Scientist: The target is a phage tail assembly protein from Acinetobacter, possibly just one domain: MNAKTKEISLTQGFTRGELKITTITLQRPNTGHCRGLNLKDVLSFEINALAVLLPRITQPSMTSQDVYELELMDTLKIAEAITGFLENTESSPSV

The starting binder is a nanobody: QVQLQESGGGLVQAGGSLRLSCAASGNIIRGNVMGWYRQAPGKEREFVAAINSLVYTLYADSVKGRFTISRDNAKNTVYLQMNSLKPEDTAVYYCASIALDYWGQGTQVTVSS

Co-folded model of the target and the binder:
């Protein structure tokens, strides 16, 4: 049974009011969460696609500005979790 | 315990090339985003390149067109091909498994003019 959520510890995190958020829960995306998105862009680290997707699937919910301001290490951690949810870690030839 | 071992660093003249390797114990590379970071003396560690399990890549602007990250899942190894090296590329280069927060010991790259 695949997990429906994944908890991610952020190195720098983001700020919500006076709070620094360093832990988020990422929800497994469904087709509705991906509405208007190109899946290739999500999987290839395209930040504009992530700035649309992450507000839909994060708890606490991120804004697009939160995503644009993430430290790159945190963005990569989140992107890896999304790739894991999509289940096909070997869709490309191994290199 | 997972280990990452970098190799391939050394002294090279400006304009030269080096190929760094990062070997991992176990099959950790296959399913994970792997990356290269570097740290020059007195500076913060900075991102160089990343590659995900689907072979999509991301590069720092300062290395685009000169560096190429790749992976060989059969060998459980990640590579960084560094071409057209500049003295500004001098740093300790670290391989990392991003989500697992595992880092190698680092390999020194020194680019002389």
């Amino acid at each position: 049974m695949n997990a429906k959520t994944k908890e991610i510890s952020l190195t720098q995190g983001f700020t919500r009011g006076e709070l620094k958020i360093t832990t988020i829960t990422l929800q497994r995306p469904n087709t509705g969460h991906c509405r208007g998105l190109n899946l290739k862009d999500v999987l290839s680290f395209e930040i504009n696609a992530l700035a649309v997707l992450l507000p839909r699937i994060t708890q606490p919910s991120m804004t697009s500005q939160d995503v644009y301001e993430l430290e790159l290490m945190d963005t990569l951690k989140i992107a890896e979790a999304i790739t894991g949810f999509l289940e096909n870690t070997e869709s490309s030839p191994s290199v | 315990q997972v280990q990452l071992q970098e190799s391939g660093g050394g002294l090279v003249q400006a304009g030269g090339s080096l190929r760094l390797s990062c070997a991992a114990s176990g099959n950790i590379i296959r399913g994970n985003v792997m990356g290269w970071y570097r740290q020059a003396p007195g500076k913060e560690r900075e991102f160089v390149a990343a590659i995900n399990s689907l072979v999509y890549t991301l590069y720092a602007d300062s290395v685009k067109g000169r560096f190429t990250i790749s992976r060989d899942n059969a060998k459980n190894t990640v590579y960084l091909q560094m071409n057209s090296l500049k003295p500004e590329d001098t740093a300790v280069y670290y391989c990392a498994s991003i989500a697992l927060d595992y880092w190698g010991q680092g390999t020194q790259v020194t680019v002389s003019s």

Where do they meet?

Colleague: On a mostly helical surface. The nanobody's CDR1 lies against target Phe45 and Glu80, while CDR2 covers Lys40, Leu43, Ser44, Phe45, Leu76 and Thr83. CDR3 reaches Met73, Leu76, Lys77 and Glu80, and the framework adds contacts with Leu72 and Met73. Numbering is sequential along each chain, with no antibody scheme. Every structure and every change in binding here comes from computation, with no measurement to confirm it.

Scientist: Call the best design so far the reference, beginning with this one. How does a variant with N52S, S53G and A99S fare?

Colleague: It scores below the reference, and no reliable pose emerges. Binder Asn52 in CDR2 normally hydrogen-bonds to the backbone of target Leu43 and rests on Phe45. Serine may be too short for that, though any of the three edits could be responsible.

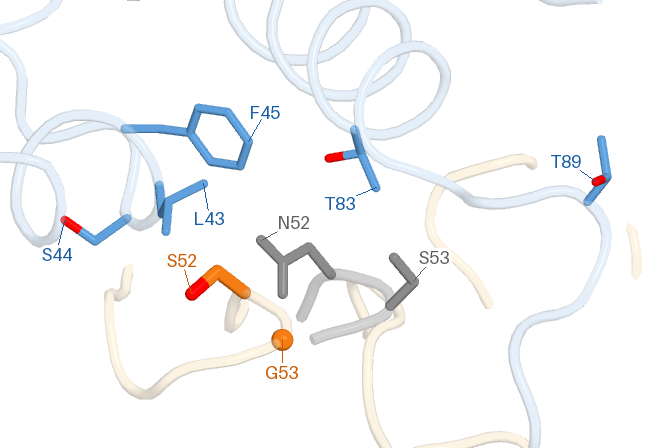
N52S and S53G near target Leu43, Phe45 and Thr83, with old side chains gray, new ones orange and target residues blue. Here and below, any dashes link polar atoms that lie close in one sampled model; the text counts only contacts that most of the models share.

Scientist: What about N32M with Y56V?

Colleague: Computed binding goes down, again without a dependable pose. In the reference, binder Asn32 touches target Glu80, and Tyr56 spreads across target Lys40, Leu43 and Ser44. A small, branched valine probably cannot cover what that ring covers.

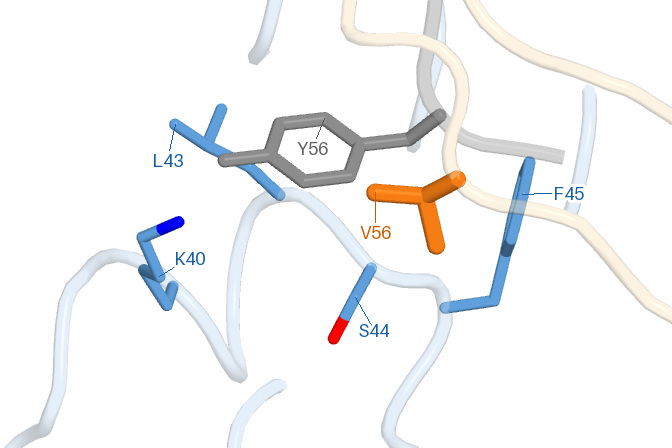
Y56V beside target Lys40, Leu43 and Ser44.

Scientist: And R30G, N32R and V55M?

Colleague: Predicted affinity is far higher, and this becomes the reference. Where Asn32 in CDR1 simply lies against target Glu80, arginine keeps that contact and adds a salt bridge. Binder positions 30 and 55 make no lasting contact before or after. The charge pair is thus the likeliest cause, although all three edits carry forward together.

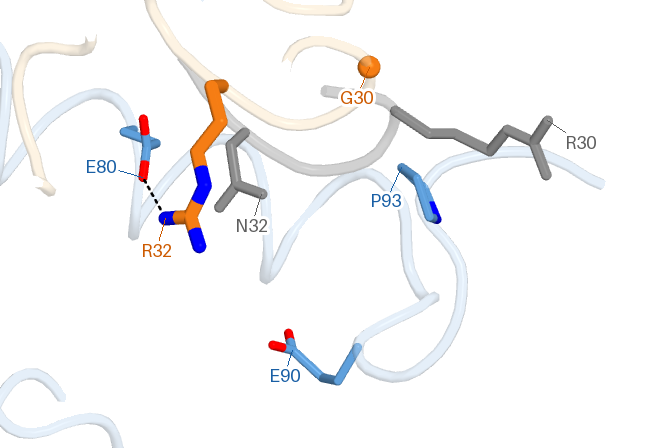
N32R and R30G with target Glu80, Glu90 and Pro93.

Scientist: What do L54N and I98F do to that reference?

Colleague: The modelled interface deteriorates sharply. Binder Leu54 sits against target Leu43, Thr83 and Glu87, whereas polar asparagine only grazes the first two. In CDR3, Phe98 keeps isoleucine's contact with target Leu76 and adds Met73, but framework Trp103 loses Met73, so the larger ring may just displace a neighbour.

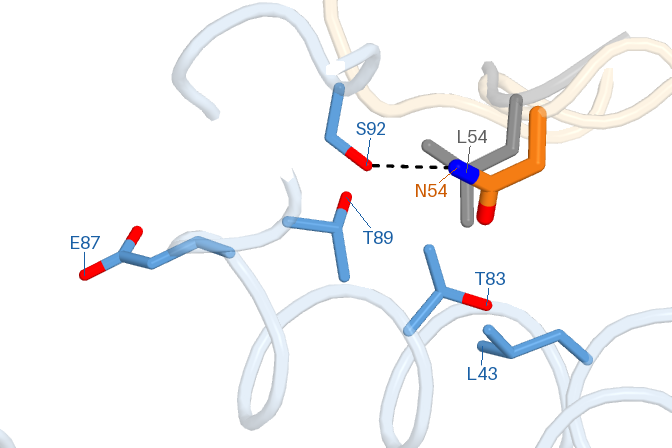
L54N near target Leu43, Thr83 and Glu87.

Scientist: Suppose the edits are G31A and A99P.

Colleague: That variant scores far below the reference. Pro99 presses on target Glu80 more than alanine does, but binder position 31 loses its faint touch there, and Val33 loses its backbone hydrogen bond to the same glutamate. Both edits restrict backbone freedom, so either might upset the loops around it.

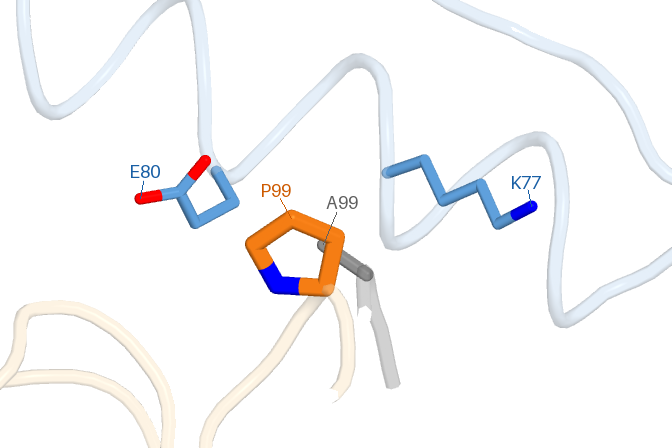
A99P beside target Lys77 and Glu80.

Scientist: How about S53N and A99Y?

Colleague: Computed binding drops a long way. Binder Asn53 retains serine's hydrogen bond to target Glu87. Tyr99 lies against target Lys77 and Glu80, which alanine only brushes, and hydrogen-bonds to the backbone of Glu7. These contacts don't explain the loss, and they show that touching more need not score better.

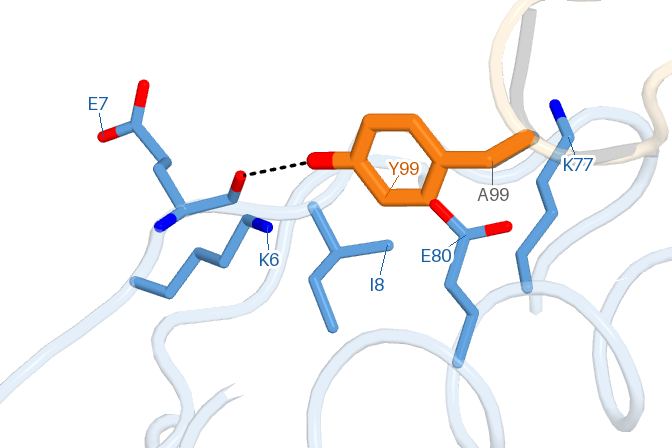
A99Y with target Glu7, Lys77 and Glu80.

Scientist: Then G30S, A99L and D101G?

Colleague: Predicted affinity is lower. Leu99 makes fuller contact than alanine with target Lys77 and Glu80, while binder Phe47 gains target Leu76 and Ile98 gains Lys77. Binder positions 30 and 101 stay clear of the target either way, so the contacts leave the decline unexplained.

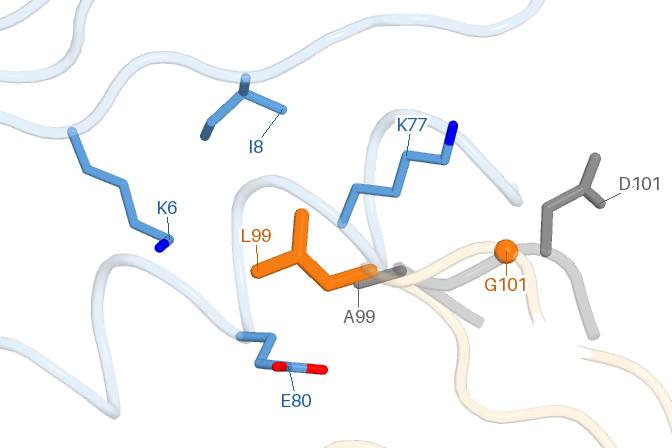
A99L and D101G near target Lys77 and Glu80.

Scientist: Where do R32K, L54R and Y56F land?

Colleague: Far below the reference. Lys32 is still positive, yet it loses the salt bridge and hardly reaches target Glu80, suggesting that arginine's length and shape matter. Arg54 keeps target Glu87 but gives up Leu43 and Thr83. Phe56 holds all of tyrosine's contacts and adds target Phe45, making it the least obvious suspect.

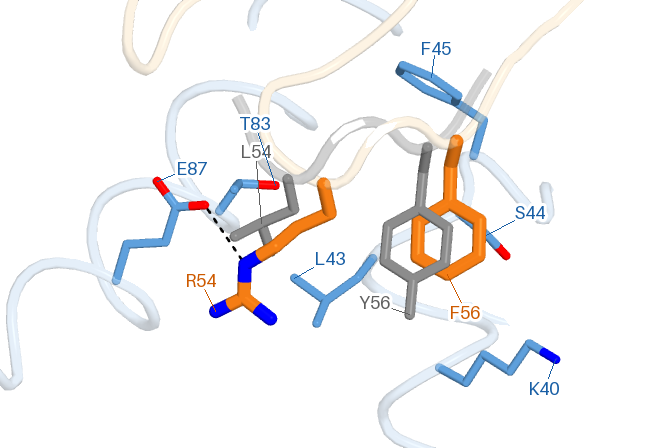
Y56F and L54R with target Lys40, Leu43, Phe45 and Glu87.

Scientist: What happens with V33R and L54H?

Colleague: The modelled interface deteriorates badly, and the binder has no trustworthy placement. Its Val33 normally nestles against target Phe45 and Glu80, where a long, charged arginine may not fit. Histidine at 54 also puts a polar ring where leucine meets target Leu43.

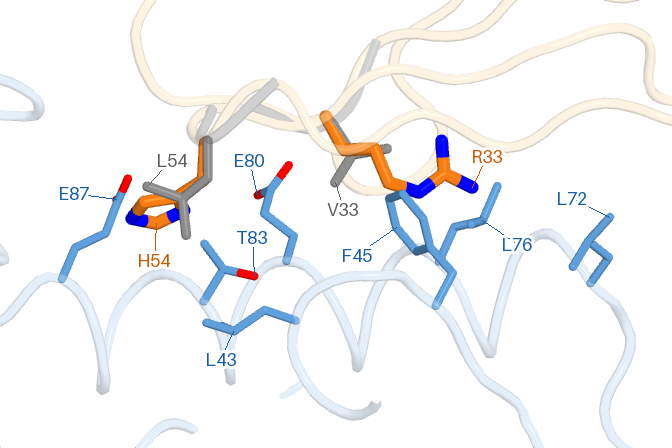
V33R and L54H laid onto the earlier design's pose, near target Leu43, Phe45 and Glu80.

Scientist: And with G30Y and V33D?

Colleague: Computed binding goes down steeply. Binder Asp33 preserves the backbone hydrogen bond to target Glu80, but loses valine's contact with Phe45 and brings a negative charge close to that glutamate. Repulsion and lost nonpolar packing are plausible causes, since Tyr30, like glycine, makes no steady contact.

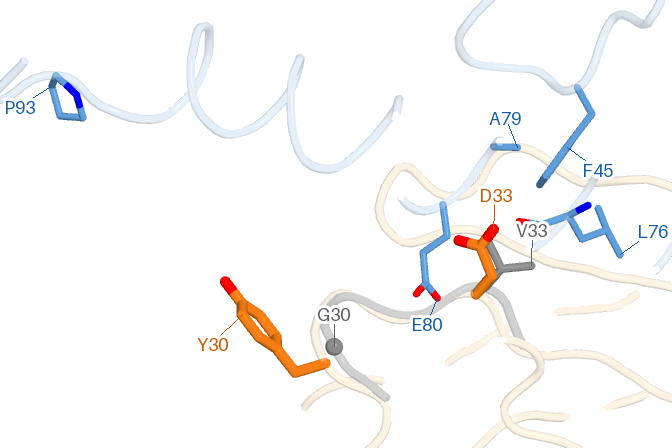
V33D and G30Y with target Phe45 and Glu80.

Scientist: What if G30R and R32N restore two starting residues?

Colleague: Predicted affinity is much lower. Asn32 only skims target Glu80, and the salt bridge disappears. Binder Ala99 gains packing and a backbone hydrogen bond with that glutamate, apparently without making up for it, and Arg30 stays off the target. Met55 is still present, so it does not deliver the earlier gain alone.

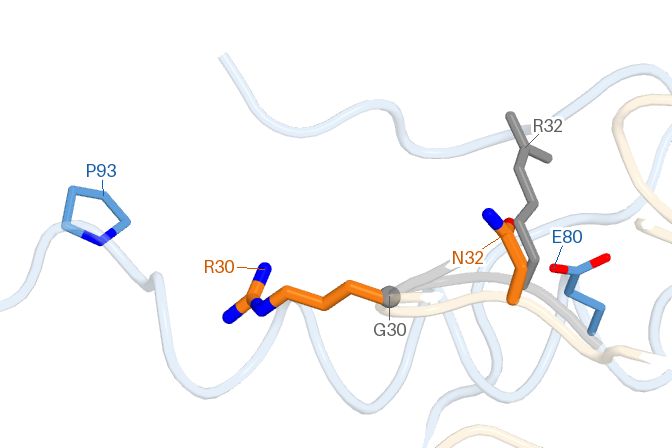
R32N and G30R with target Glu80 and Pro93.

Scientist: How does G30R do alongside A99M?

Colleague: The modelled interface improves, and both edits enter the reference. Met99 settles against target Lys77 and Glu80, scarcely reached by alanine, and binder Phe47 gains target Leu76. Flexible methionine may fit well along the carbon stretches of those charged side chains. But losing variants make similar contacts, and Arg30 could contribute without touching the target. Its presence here does suggest that R32N caused the previous drop.

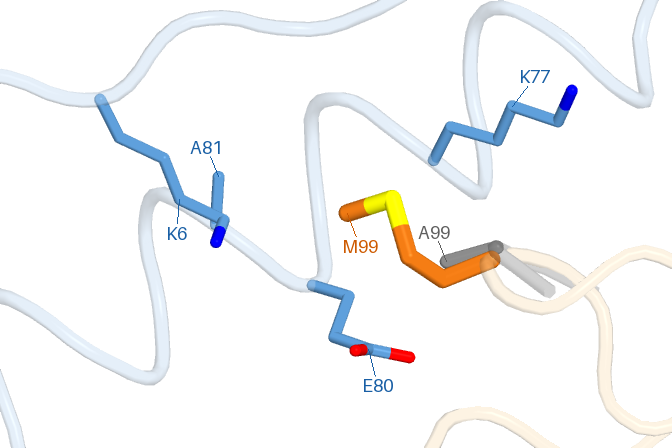
A99M beside target Lys77 and Glu80.

Scientist: From there, what about R32E, N52V and S53Y?

Colleague: The variant scores far below the reference and has no credible pose. Binder Glu32 would offer target Glu80 a like charge in place of a salt bridge. Valine's side chain cannot make Asn52's hydrogen bond to target Leu43, and tyrosine is much bulkier than the serine that bonds to target Glu87.

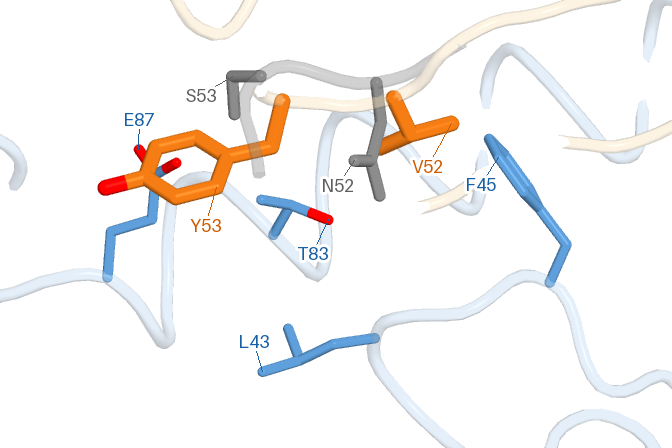
N52V and S53Y laid onto the earlier design's pose, near target Leu43, Phe45 and Glu87.

Scientist: And S53R with L58K?

Colleague: Computed binding falls heavily, leaving the pose uncertain. Arginine might seem a natural partner for target Glu87, but binder Ser53 already hydrogen-bonds to it. Lys58, meanwhile, introduces a charge where leucine rests on target Phe45 and Leu72, which is probably costly on such a nonpolar patch.

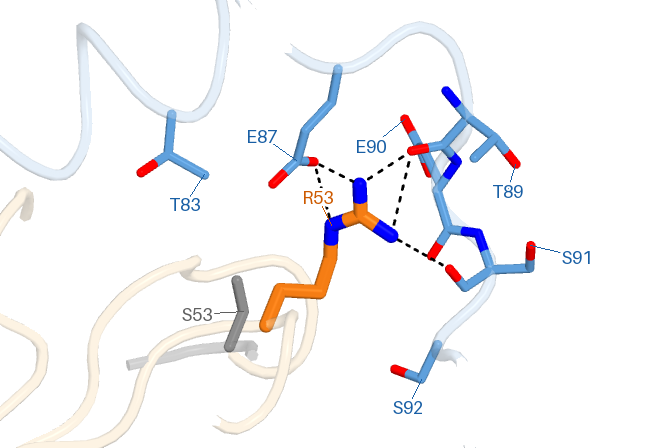
S53R near target Thr83, Glu87 and Glu90.

Scientist: What comes of G31S and Y56V?

Colleague: Predicted affinity is far lower, with no convincing pose. Binder Gly31 has only a glancing contact with target Glu80, whereas Tyr56 covers target Lys40, Leu43 and Ser44. Both variants carrying Val56 lose their pose, which points toward the missing ring without isolating it.

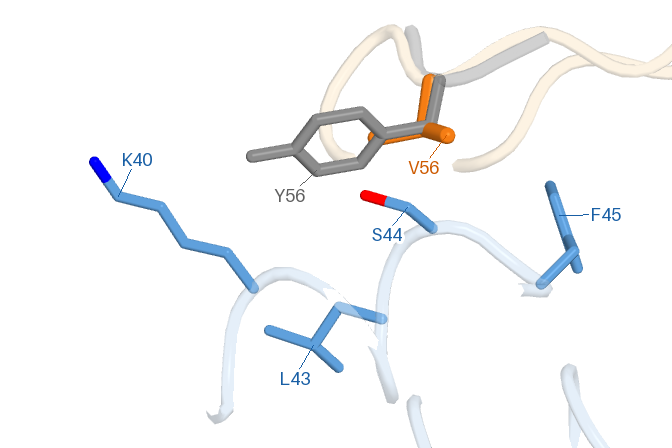
Y56V with target Lys40, Leu43, Ser44 and Phe45.

Scientist: Consider R30S, M55G and M99L.

Colleague: The modelled interface deteriorates greatly. Leu99 touches target Lys77 and Glu80 just as methionine does, and binder positions 30 and 55 remain out of contact. The visible loss is binder Val33's contact with target Leu76. Leucine may fit less well, but both Leu99 variants also carry Ser30, so the cause stays open.

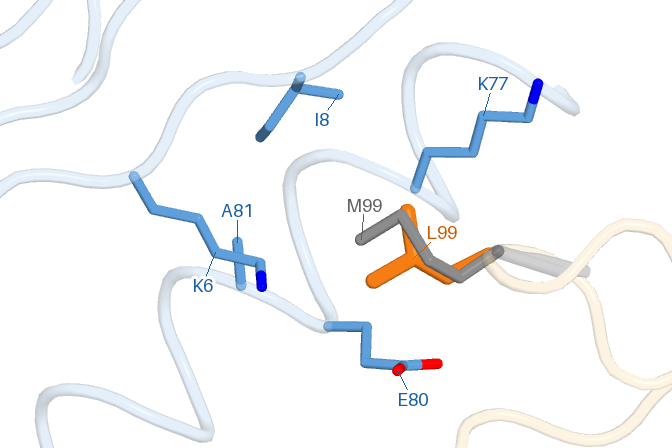
M99L beside target Lys77 and Glu80.

Scientist: How do G31A, I51N and I98V compare?

Colleague: Computed binding goes down by a wide margin, and the pose shifts. Val98 still meets target Leu76, as does Tyr56 now, and Ala31 brushes more of the target. However, binder Val33 loses target Phe45, Ala50 loses Leu76, and Asn52 loses its hydrogen bond to Leu43. Ile51 has little target contact, so it may support CDR2 from within in a way asparagine cannot.

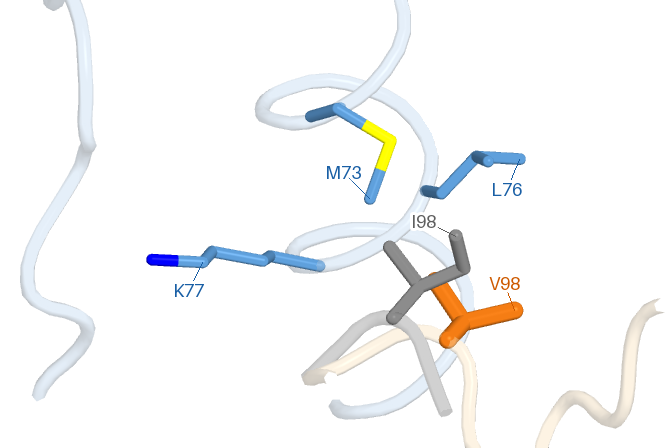
I98V near target Met73, Leu76 and Lys77.

Scientist: What about N52S, Y56N and D101E?

Colleague: They score far below the reference, and no pose is reliable. Two CDR2 contacts are at stake: binder Asn52's hydrogen bond to target Leu43, and Tyr56's ring over target Lys40, Leu43 and Ser44. Binder Asp101 merely grazes target Met73, so lengthening it seems a less likely cause.

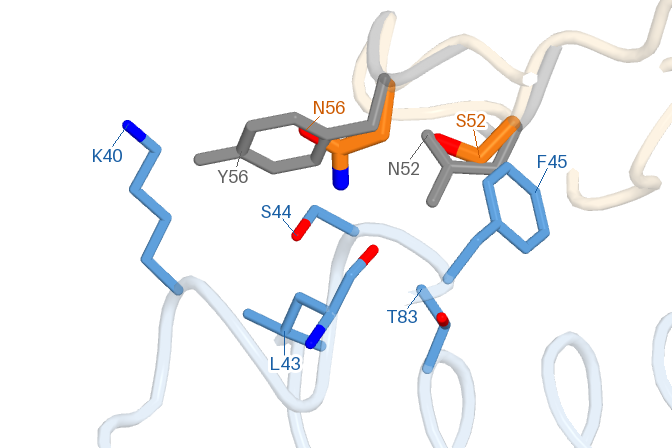
Y56N and N52S laid onto the earlier design's pose, near target Lys40, Leu43, Ser44 and Phe45.

Scientist: And L54D with I98H?

Colleague: Predicted affinity is much lower, again without a settled pose. Aspartate would replace binder Leu54's packing on target Leu43 and Thr83 with a negative charge near Glu87. Histidine would put a polar ring where Ile98 meets target Leu76. Either mismatch could account for it.

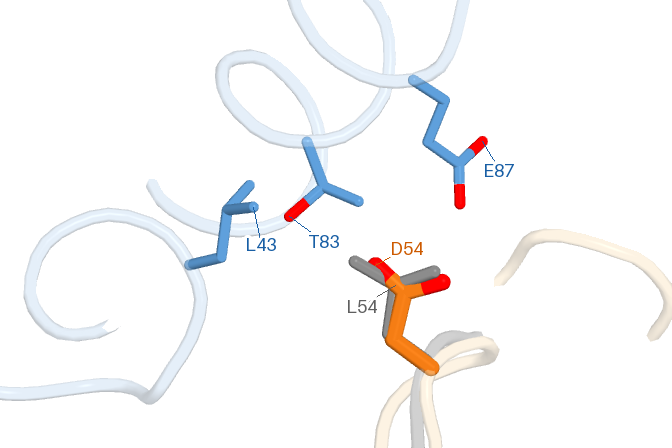
L54D laid onto the earlier design's pose, near target Leu43, Thr83 and Glu87.

Scientist: Which design comes out best overall?

Colleague: The one carrying N32R, V55M and A99M, with position 30 back at arginine: QVQLQESGGGLVQAGGSLRLSCAASGNIIRGRVMGWYRQAPGKEREFVAAINSLMYTLYADSVKGRFTISRDNAKNTVYLQMNSLKPEDTAVYYCASIMLDYWGQGTQVTVSS

Its predicted affinity is far higher than the start's, although confidence in the modelled interface is only moderate.

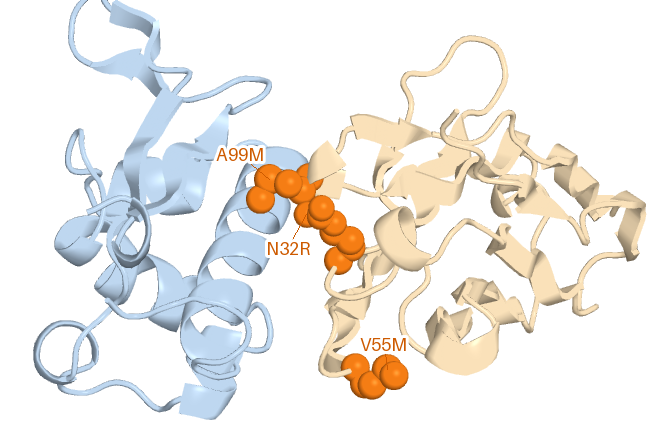
The whole final complex, with the target pale blue, the binder pale orange and side chains that differ from the start as orange spheres.

Scientist: So what does this target want from a binder?

Colleague: The predictions favor nonpolar cover for its hydrophobic patch, with well-placed polar partners around it. Binder Val33, Phe47, Ala50, Leu58 and Ile98 share target Phe45, Leu72 and Leu76, while Tyr37 and Trp103 cover Met73. Target Glu80 has the clearest preference, an arginine at binder position 32, and it also takes a backbone hydrogen bond from Val33. Methionine at 99 appears to suit target Lys77 and Glu80.

In CDR2, the predictions favor Asn52 bonding to the target's Leu43 backbone, a small Ser53 bonding to Glu87, nonpolar Leu54 against Leu43 and Thr83, and an aromatic ring at 56 over Lys40, Leu43 and Ser44.

They disfavor acidic side chains facing target Glu80 or Glu87, polar or charged replacements at binder positions 33, 54, 58 and 98, and smaller residues at 52 and 56. Extra contacts alone are no guarantee either. Since every variant combines edits, these preferences are inferences, and the arginine paired with target Glu80 is the best supported.